The target is the 2'-5' RNA ligase from Pedobacter.

Target sequence: MEDLYFIAIIPPVGLRERIDEIRKEVSLDHGVYSALKPPVHITLAAPFKLKPAMEQQLIQKLKSLCNFDPFIQKLEDFDGFPEHTVFIKALKNTGISALYKNLKAALKPYTEGSKNPINPHITIAYRDAKEAYPKIMEQYQNRRFREEFLTDHFTLLKHDGKRWNIHSEYYAQPAASQLEMSL

Starting nanobody, numbered sequentially along the chain: QVQLQESGGGLVQPGGSLRLSCAASGFSISTHDIGWVRQAPGEGREWVSAIIVKVGFAYYADSVKGRFTIARDNVKNTLYLLMDSLKSDDTAVYYCARGNPRFGLSLHKIDYWGQGTQVTVSS

The two are predicted to dock like this:
């Protein structure tokens, strides 16, 4: 039996609450629910399966990727993948591109990665949204959304059969920086 | 009452150095994300550097890495920005800012701003 995982950036709690209000608005207005199941996130590695015996090896591999610099992630307006996904755009930057590339390389033993560079986004409707997609896009395609946040960790999520749960968090440990007063 | 008071700005030649100070009162700087935001003429605000309490490290914008150093003195409750190898592109008003932990340095959700100090780099 295999367990189901994905790896993502989880925004700060205040921003997650604000975006979750949008996800709930979409759900109430259009009767779609699939995007509410995971927490608000930007996907770094799409869902993949592992046997339970491999989980500790995966965790150790992810710990080895904590040597990245924190970076500011900008969010800017809405877009869609016709005709199945509506999302908040996350602007591509060197920080998220590097983190994605390193994760993709490290995860090769466990899952096939995409051939494409990352296209960062926060999904607000998908999977059960095909019929409603035109109406959802009409509501959101010209709506302004401008936010940003510091990305200082990435997260392993694990499915328990009902929902996605935060399993472990991996905080940035950049090269040496000085927080003490210089002499 | 929370206050942030910047000082140390001025006119400097390219390649020169400045030290900015931000005296904080009403809270301990050791317990909050705090840093420097700048705004150049005709541009929006951007984070220059911040101390991130949860991870214990400093954030730096790519444009200042290796030239600027953020530091704090917990006894004096004062934040510093040591600026070296200054360029004309560093000309801006520099603000001390305390971030909101619920929003991870979002410039739309800054808890407190200082009044700003002008830094001008010109020959």
């Amino acid at each position: 039996m295999e367990d189901l995982y994905f790896i993502a950036i989880i925004p700060p709690v205040g921003l997650r609450e604000r975006i979750d209000e949008i996800r709930k608005e979409v759900s109430l207005d259009h009767g779609v629910y699939s995007a509410l199941k995971p927490p608000v996130h930007i996907t770094l590695a799409a869902p993949f399966k592992l046997k339970p015996a491999m989980e500790q090896q995966l965790i150790q591999k992810l710990k080895s990727l904590c040597n990245f610099d924190p970076f500011i992630q900008k969010l800017e307006d809405f877009d869609g993948f016709p005709e199945h996904t509506v999302f908040i755009k996350a602007l591509k930057n060197t920080g998220i591109s590097a983190l994605y590339k390193n994760l993709k390389a490290a995860l090769k033993p466990y899952t096939e990665g995409s051939k494409n560079p990352i296209n960062p986004h926060i999904t607000i409707a998908y999977r059960d949204a095909k019929e409603a997609y035109p109406k959802i896009m009409e509501q959101y395609q010209n709506r302004r959304f401008r936010e940003e946040f510091l990305t200082d960790h990435f997260t392993l999520l694990k499915h328990d059969g009902k929902r996605w749960n935060i399993h472990s968090e991996y905080y940035a440990q950049p090269a040496a920086s000085q927080l003490e007063m210089s002499l | 009452q929370v206050q942030l008071q910047e000082s140390g700005g001025g006119l400097v030649q390219p390649g020169g150095s400045l030290r900015l100070s931000c005296a904080a009162s009403g809270f301990s700087i050791s317990t909050h994300d705090i840093g420097w935001v700048r705004q150049a003429p005709g541009e929006g605000r951007e984070w220059v550097s911040a101390i991130i309490v949860k991870v214990g490290f400093a954030y730096y914008a790519d444009s200042v890495k290796g030239r600027f150093t953020i530091a704090r003195d917990n006894v004096k409750n004062t934040l510093y920005l040591l600026m070296d190898s200054l360029k004309s592109d560093d000309t801006a008003v520099y603000y001390c800012a305390r971030g909101n932990p619920r929003f991870g340095l979002s410039l739309h959700k800054i808890d407190y701003w200082g009044q700003g100090t002008q830094v001008t780099v010109s020959s």

All structures and binding outcomes described here are computed predictions rather than measurements.

The first design carries A58L and Y59V in the nanobody's CDR2, and it underperforms the start in silico. The ring of Y59 rests against the target's F71, I72 and L150, whereas valine reaches only I72. L58 gains a contact with target E180, but binder K54 and V55 lose their hold on target Y171. Uncovering a hydrophobic patch is a plausible cost, though either substitution could contribute.

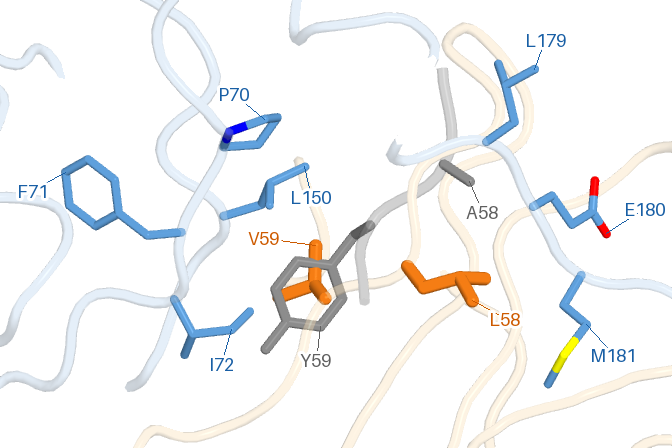
Y59V and A58L near target F71, I72, L150 and E180, with old side chains in gray, new ones in orange and target residues in blue. These views use one predicted model apiece and draw its polar contacts as dashes; the description keeps to bonds found in a majority of the models.

Pairing F57D in CDR2 with S106N in CDR3 gives a design expected to bind far more weakly than the start. Originally, F57 lies against target P174 and S106 hydrogen-bonds to target E147. The variant cannot be placed reliably, so its contacts are unknown, but a small, charged aspartate is generally a poor replacement for a ring lying on proline.

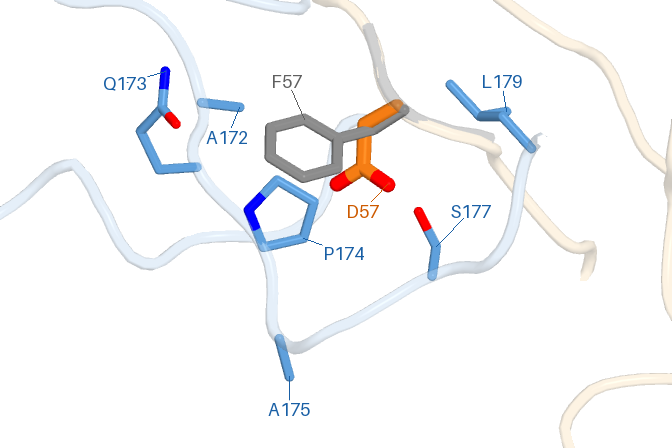
F57D overlaid on the starting pose, near target Q173, P174 and A175.

With K54W in CDR2 and L107H in CDR3, the nanobody underperforms the start by a wide margin in silico. K54 had touched and hydrogen-bonded to target Y171, while L107 had leaned on target E148 and made a backbone hydrogen bond with it. No dependable complex emerges to show whether the bulky tryptophan or the more polar histidine is responsible.

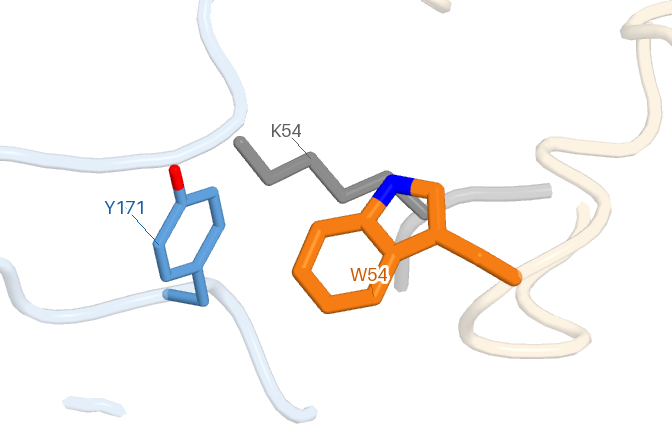
K54W superimposed on the starting pose, beside target Y171.

The single CDR3 substitution H108S outperforms the start in silico. Histidine merely rests against target E147, whereas serine forms a hydrogen bond with it, joining binder S106 on the same glutamate. A small hydroxyl donor appears well suited to this acidic strand position. Binder Y60 also picks up a contact with target Q178. H108S is carried forward in the best design so far.

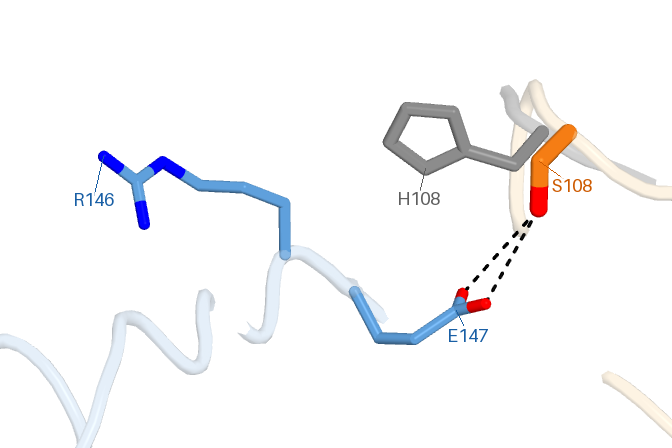
H108S beside target R146 and E147.

Adding V55R in CDR2 and R102V in CDR3 is expected to give a stronger binder than H108S alone. V55 only touched target Y171, but arginine keeps that contact, adds a hydrogen bond to it and forms a salt bridge with target D152. Binder K54 meanwhile lets go of Y171. V102 gives up a salt bridge to target E17 while retaining the contact with V13 and the backbone hydrogen bond to G14. The new bonds may outweigh the losses, although the substitutions are not tested separately. Both are kept.

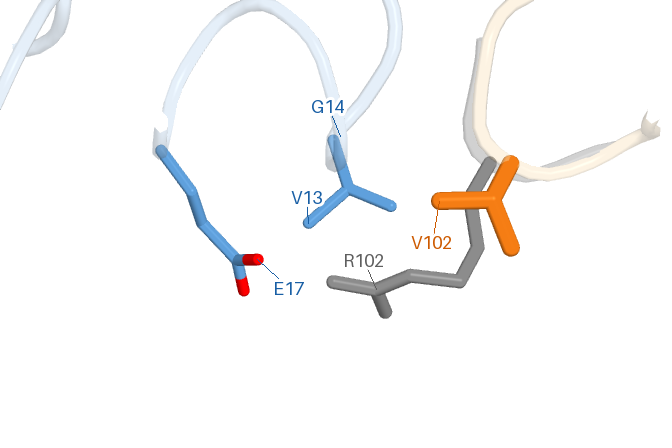
R102V beside target V13, G14 and E17.

Next comes R55N, which greatly underperforms the best design so far in silico. The short, neutral asparagine loses the salt bridge to target D152 and the hydrogen bond to Y171, and only grazes Y171 and A172. Binder K54 returns to Y171, evidently without compensating. Because this substitution stands alone, it shows that position 55 matters, probably through reach and charge.

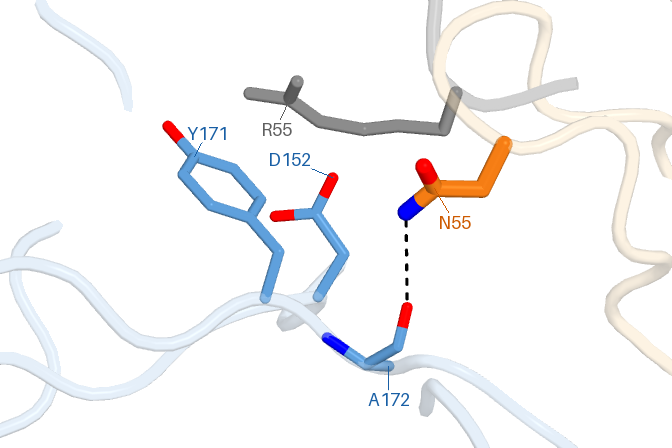
R55N with target D152, Y171 and A172.

A design with A58E and S108R is expected to be a much weaker binder than the best so far. A58 had shared a backbone hydrogen bond with target Q178, while E58 instead bonds to S177 and touches L179. R108 loses the hydrogen bond to target E147 and lies against R146. An arginine might seem a natural partner for E147, but here it settles beside another arginine, which may account for part of the decline.

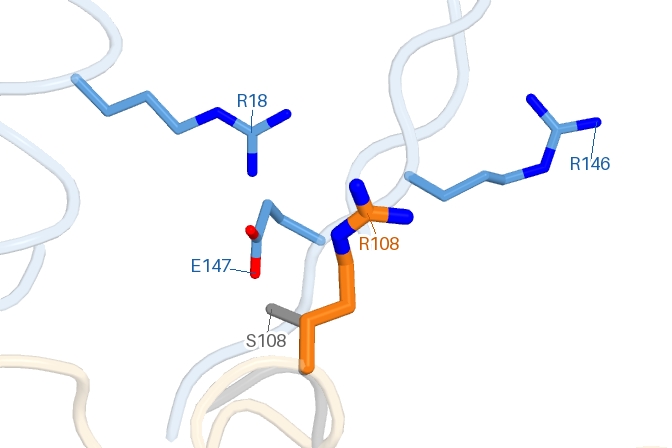
S108R among target R18, R146 and E147.

Combining V102R with S106V in CDR3 underperforms the best design so far by a large margin in silico. R102 regains its salt bridge with target E17. V106, however, has no hydroxyl to offer target E147 and touches F149 instead. Two backbone hydrogen bonds also disappear, from binder G104 to target L150 and from binder L107 to target E148. This suggests that S106 helps align CDR3 along the target strand, and that one salt bridge cannot replace that alignment.

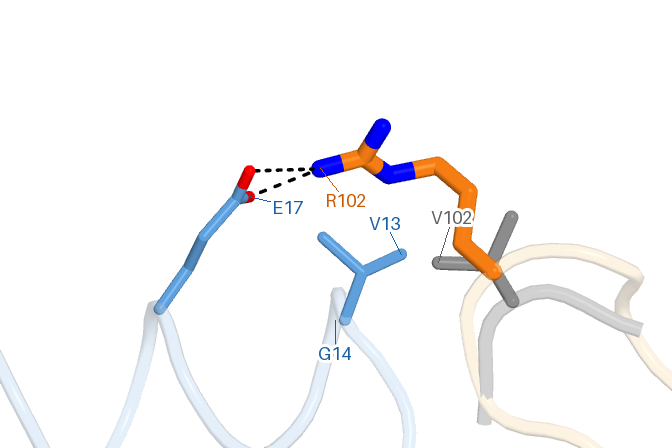
V102R with target V13, G14 and E17.

G56T in CDR2 and F103L in CDR3 together are predicted to weaken binding sharply. Position 56 only brushes target L179, whether it holds glycine or threonine. F103 had covered target G14 and L15, while leucine scarcely reaches P12 and G14. The backbone hydrogen bonds from binder V102 to target G14 and from binder G104 to target L150 go as well. The aromatic ring may seat this part of the loop, though an effect of losing the flexible G56 cannot be excluded.

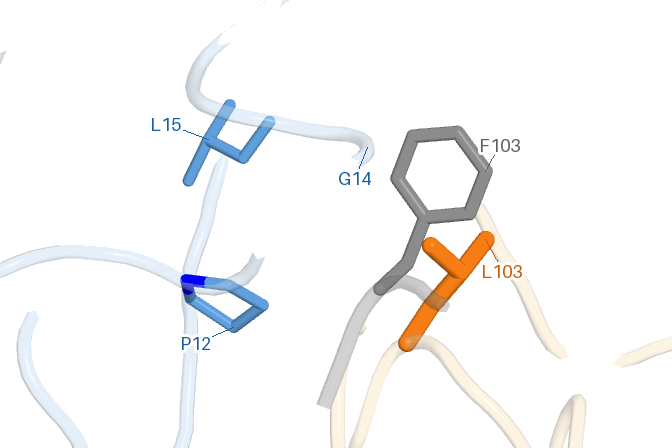
F103L near target P12, G14 and L15.

The next design has R55T and Y59W, and it is expected to bind far more weakly than the best so far. It replaces both the arginine that engages target D152 and Y171 and the tyrosine that covers F71, I72 and L150. Its modelled placement is too uncertain to reveal what the new side chains do.

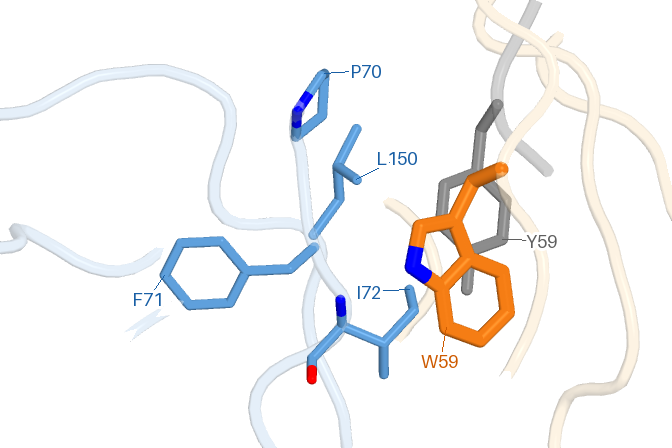
Y59W with target P70, F71, I72 and L150.

R55D alongside the same Y59W also underperforms heavily in silico, again without a trustworthy pose. Aspartate would bring a negative charge toward target D152, where arginine had supplied a positive one. Since both tryptophan designs also remove R55, neither tells us whether Y59W alone would be tolerated.

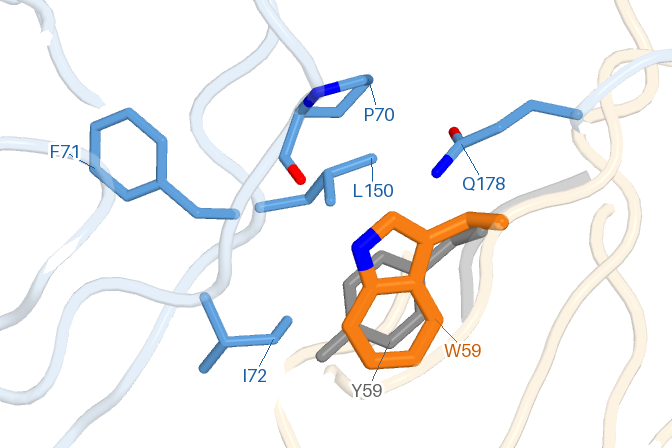
Y59W overlaid on the earlier design's pose, near target F71, I72, L150 and Q178.

With I52F in CDR2 and V102E in CDR3, a much weaker binder is expected than the best design so far. F52 touches target L150 just as isoleucine did. E102 makes backbone hydrogen bonds to target V13 and G14 but puts its carboxylate close to that of E17, and binder L107 loses its backbone bond to target E148. Charge repulsion is a likely cost, and the larger ring at 52 could also disturb nearby CDR3.

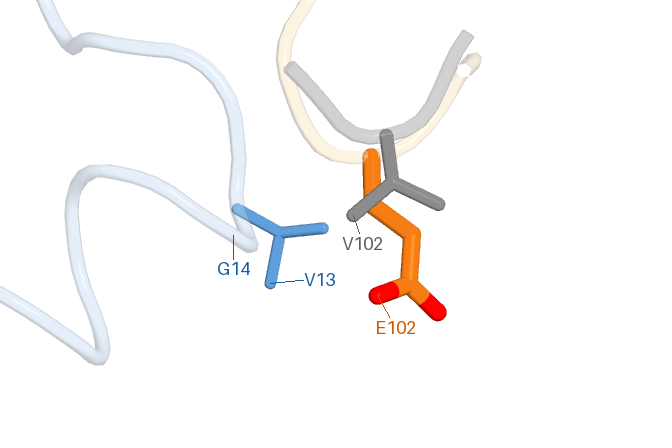
V102E beside target V13 and G14.

Two CDR3 substitutions, F103V and L105K, make the design underperform severely in silico. In the best design so far, F103 sits on target G14 and L15, and L105 on target I72 and L150. The variant has no reliable modelled position. Shrinking one hydrophobic side chain and putting a charge in place of the other plausibly undermines both contacts.

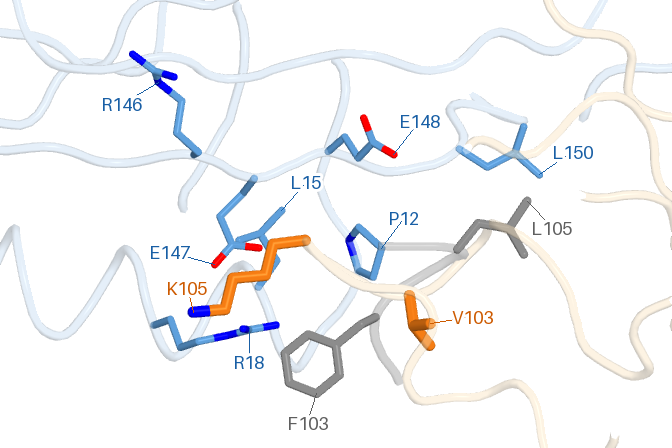
F103V and L105K near target P12, L15, E148 and L150.

On its own, R55Q is expected to give a weaker binder than the best design so far. Glutamine still lies against target Y171, but it loses the hydrogen bond there and the salt bridge to D152. The drop is smaller than with asparagine, which hardly reached Y171. The comparison suggests that length preserves some of the benefit, and that arginine's charged tip adds more.

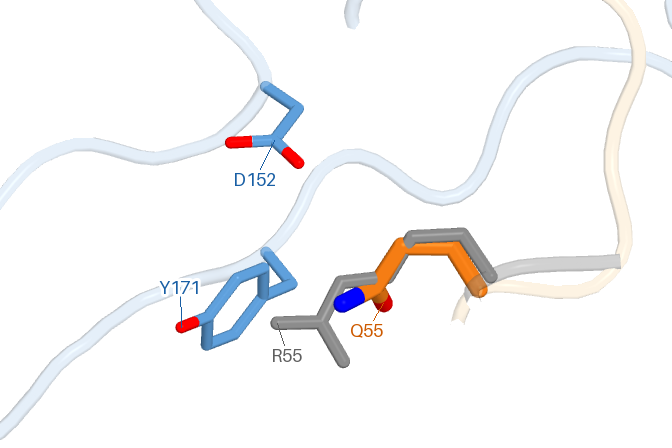
R55Q with target D152 and Y171.

F57Y together with V102R outperforms the best design so far in silico. Y57 keeps the phenylalanine's contacts with target P70, D152 and P174, adds one with L150 and hydrogen-bonds to D152. R102 recovers the salt bridge to target E17 and makes backbone hydrogen bonds with both V13 and G14. Either substitution could supply the gain, and both are kept. V102R had earlier appeared in a poor design with S106V, a reminder that a pair's outcome is no verdict on each member.

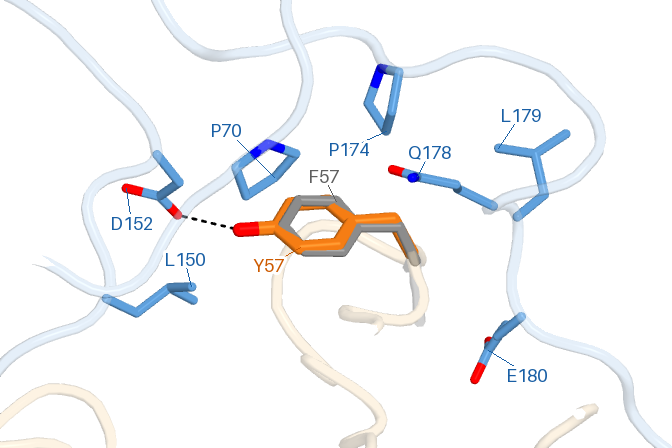
F57Y among target P70, L150, D152 and P174.

Introducing G104E and S106H into CDR3 is expected to make this design a far weaker binder. E104 loses glycine's backbone hydrogen bond to target L150 and hardly meets that residue. H106 trades the bond to target E147 for one to the backbone of E148 and a contact with F149. The whole nanobody shifts, and its A58 loses the backbone bond to target Q178. Larger side chains probably do not fit where CDR3 runs so close to the strand.

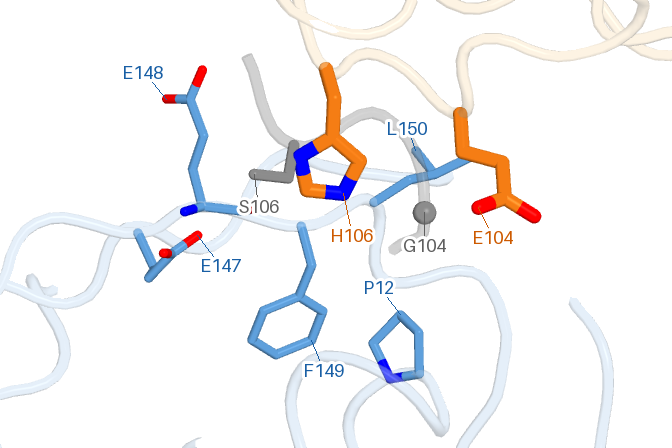
G104E and S106H along target E147, E148, F149 and L150.

The best design overall carries V55R, F57Y and H108S, with position 102 back at its original arginine. It is expected to be a much stronger binder than the start, and its interface is predicted with confidence.

Final sequence: QVQLQESGGGLVQPGGSLRLSCAASGFSISTHDIGWVRQAPGEGREWVSAIIVKRGYAYYADSVKGRFTIARDNVKNTLYLLMDSLKSDDTAVYYCARGNPRFGLSLSKIDYWGQGTQVTVSS

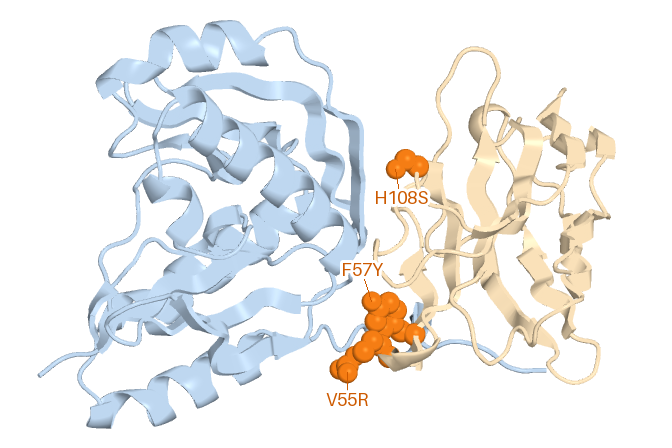
The final complex, with the target in pale blue, the nanobody in pale orange and the V55R, F57Y and H108S side chains as orange spheres.

Against this target, the predictions favor a CDR3 lying closely along the strand from E147 to L150. Binder G104 and L107 supply backbone hydrogen bonds, and small hydroxyl side chains at 106 and 108 engage target E147. At the neighboring helix, they favor an aromatic residue at binder 103 over target G14 and L15. Arginine at binder 102 complements target E17, although valine also appears in an improved design.

The target's hydrophobic patch of F71, I72 and L150 is covered by binder I52, Y59 and L105. Around target D152 and Y171, the predictions favor tyrosine at binder 57 and a long arginine at 55. In the final model, Y57 holds the hydrogen bond to D152, while R55 retains only its packing against Y171. Binder A58 and framework residues including R72 and Y80 meet the target's tail from Q178 to L183, and binder K65 pairs with target D69.

The predictions argue against shorter, neutral replacements for R55. With less certainty, because the substitutions came in pairs, they also disfavor acidic residues at binder 55, 57 or 102, smaller side chains at 59 or 103, a charge at 105, and added bulk at 104, 106 or 108.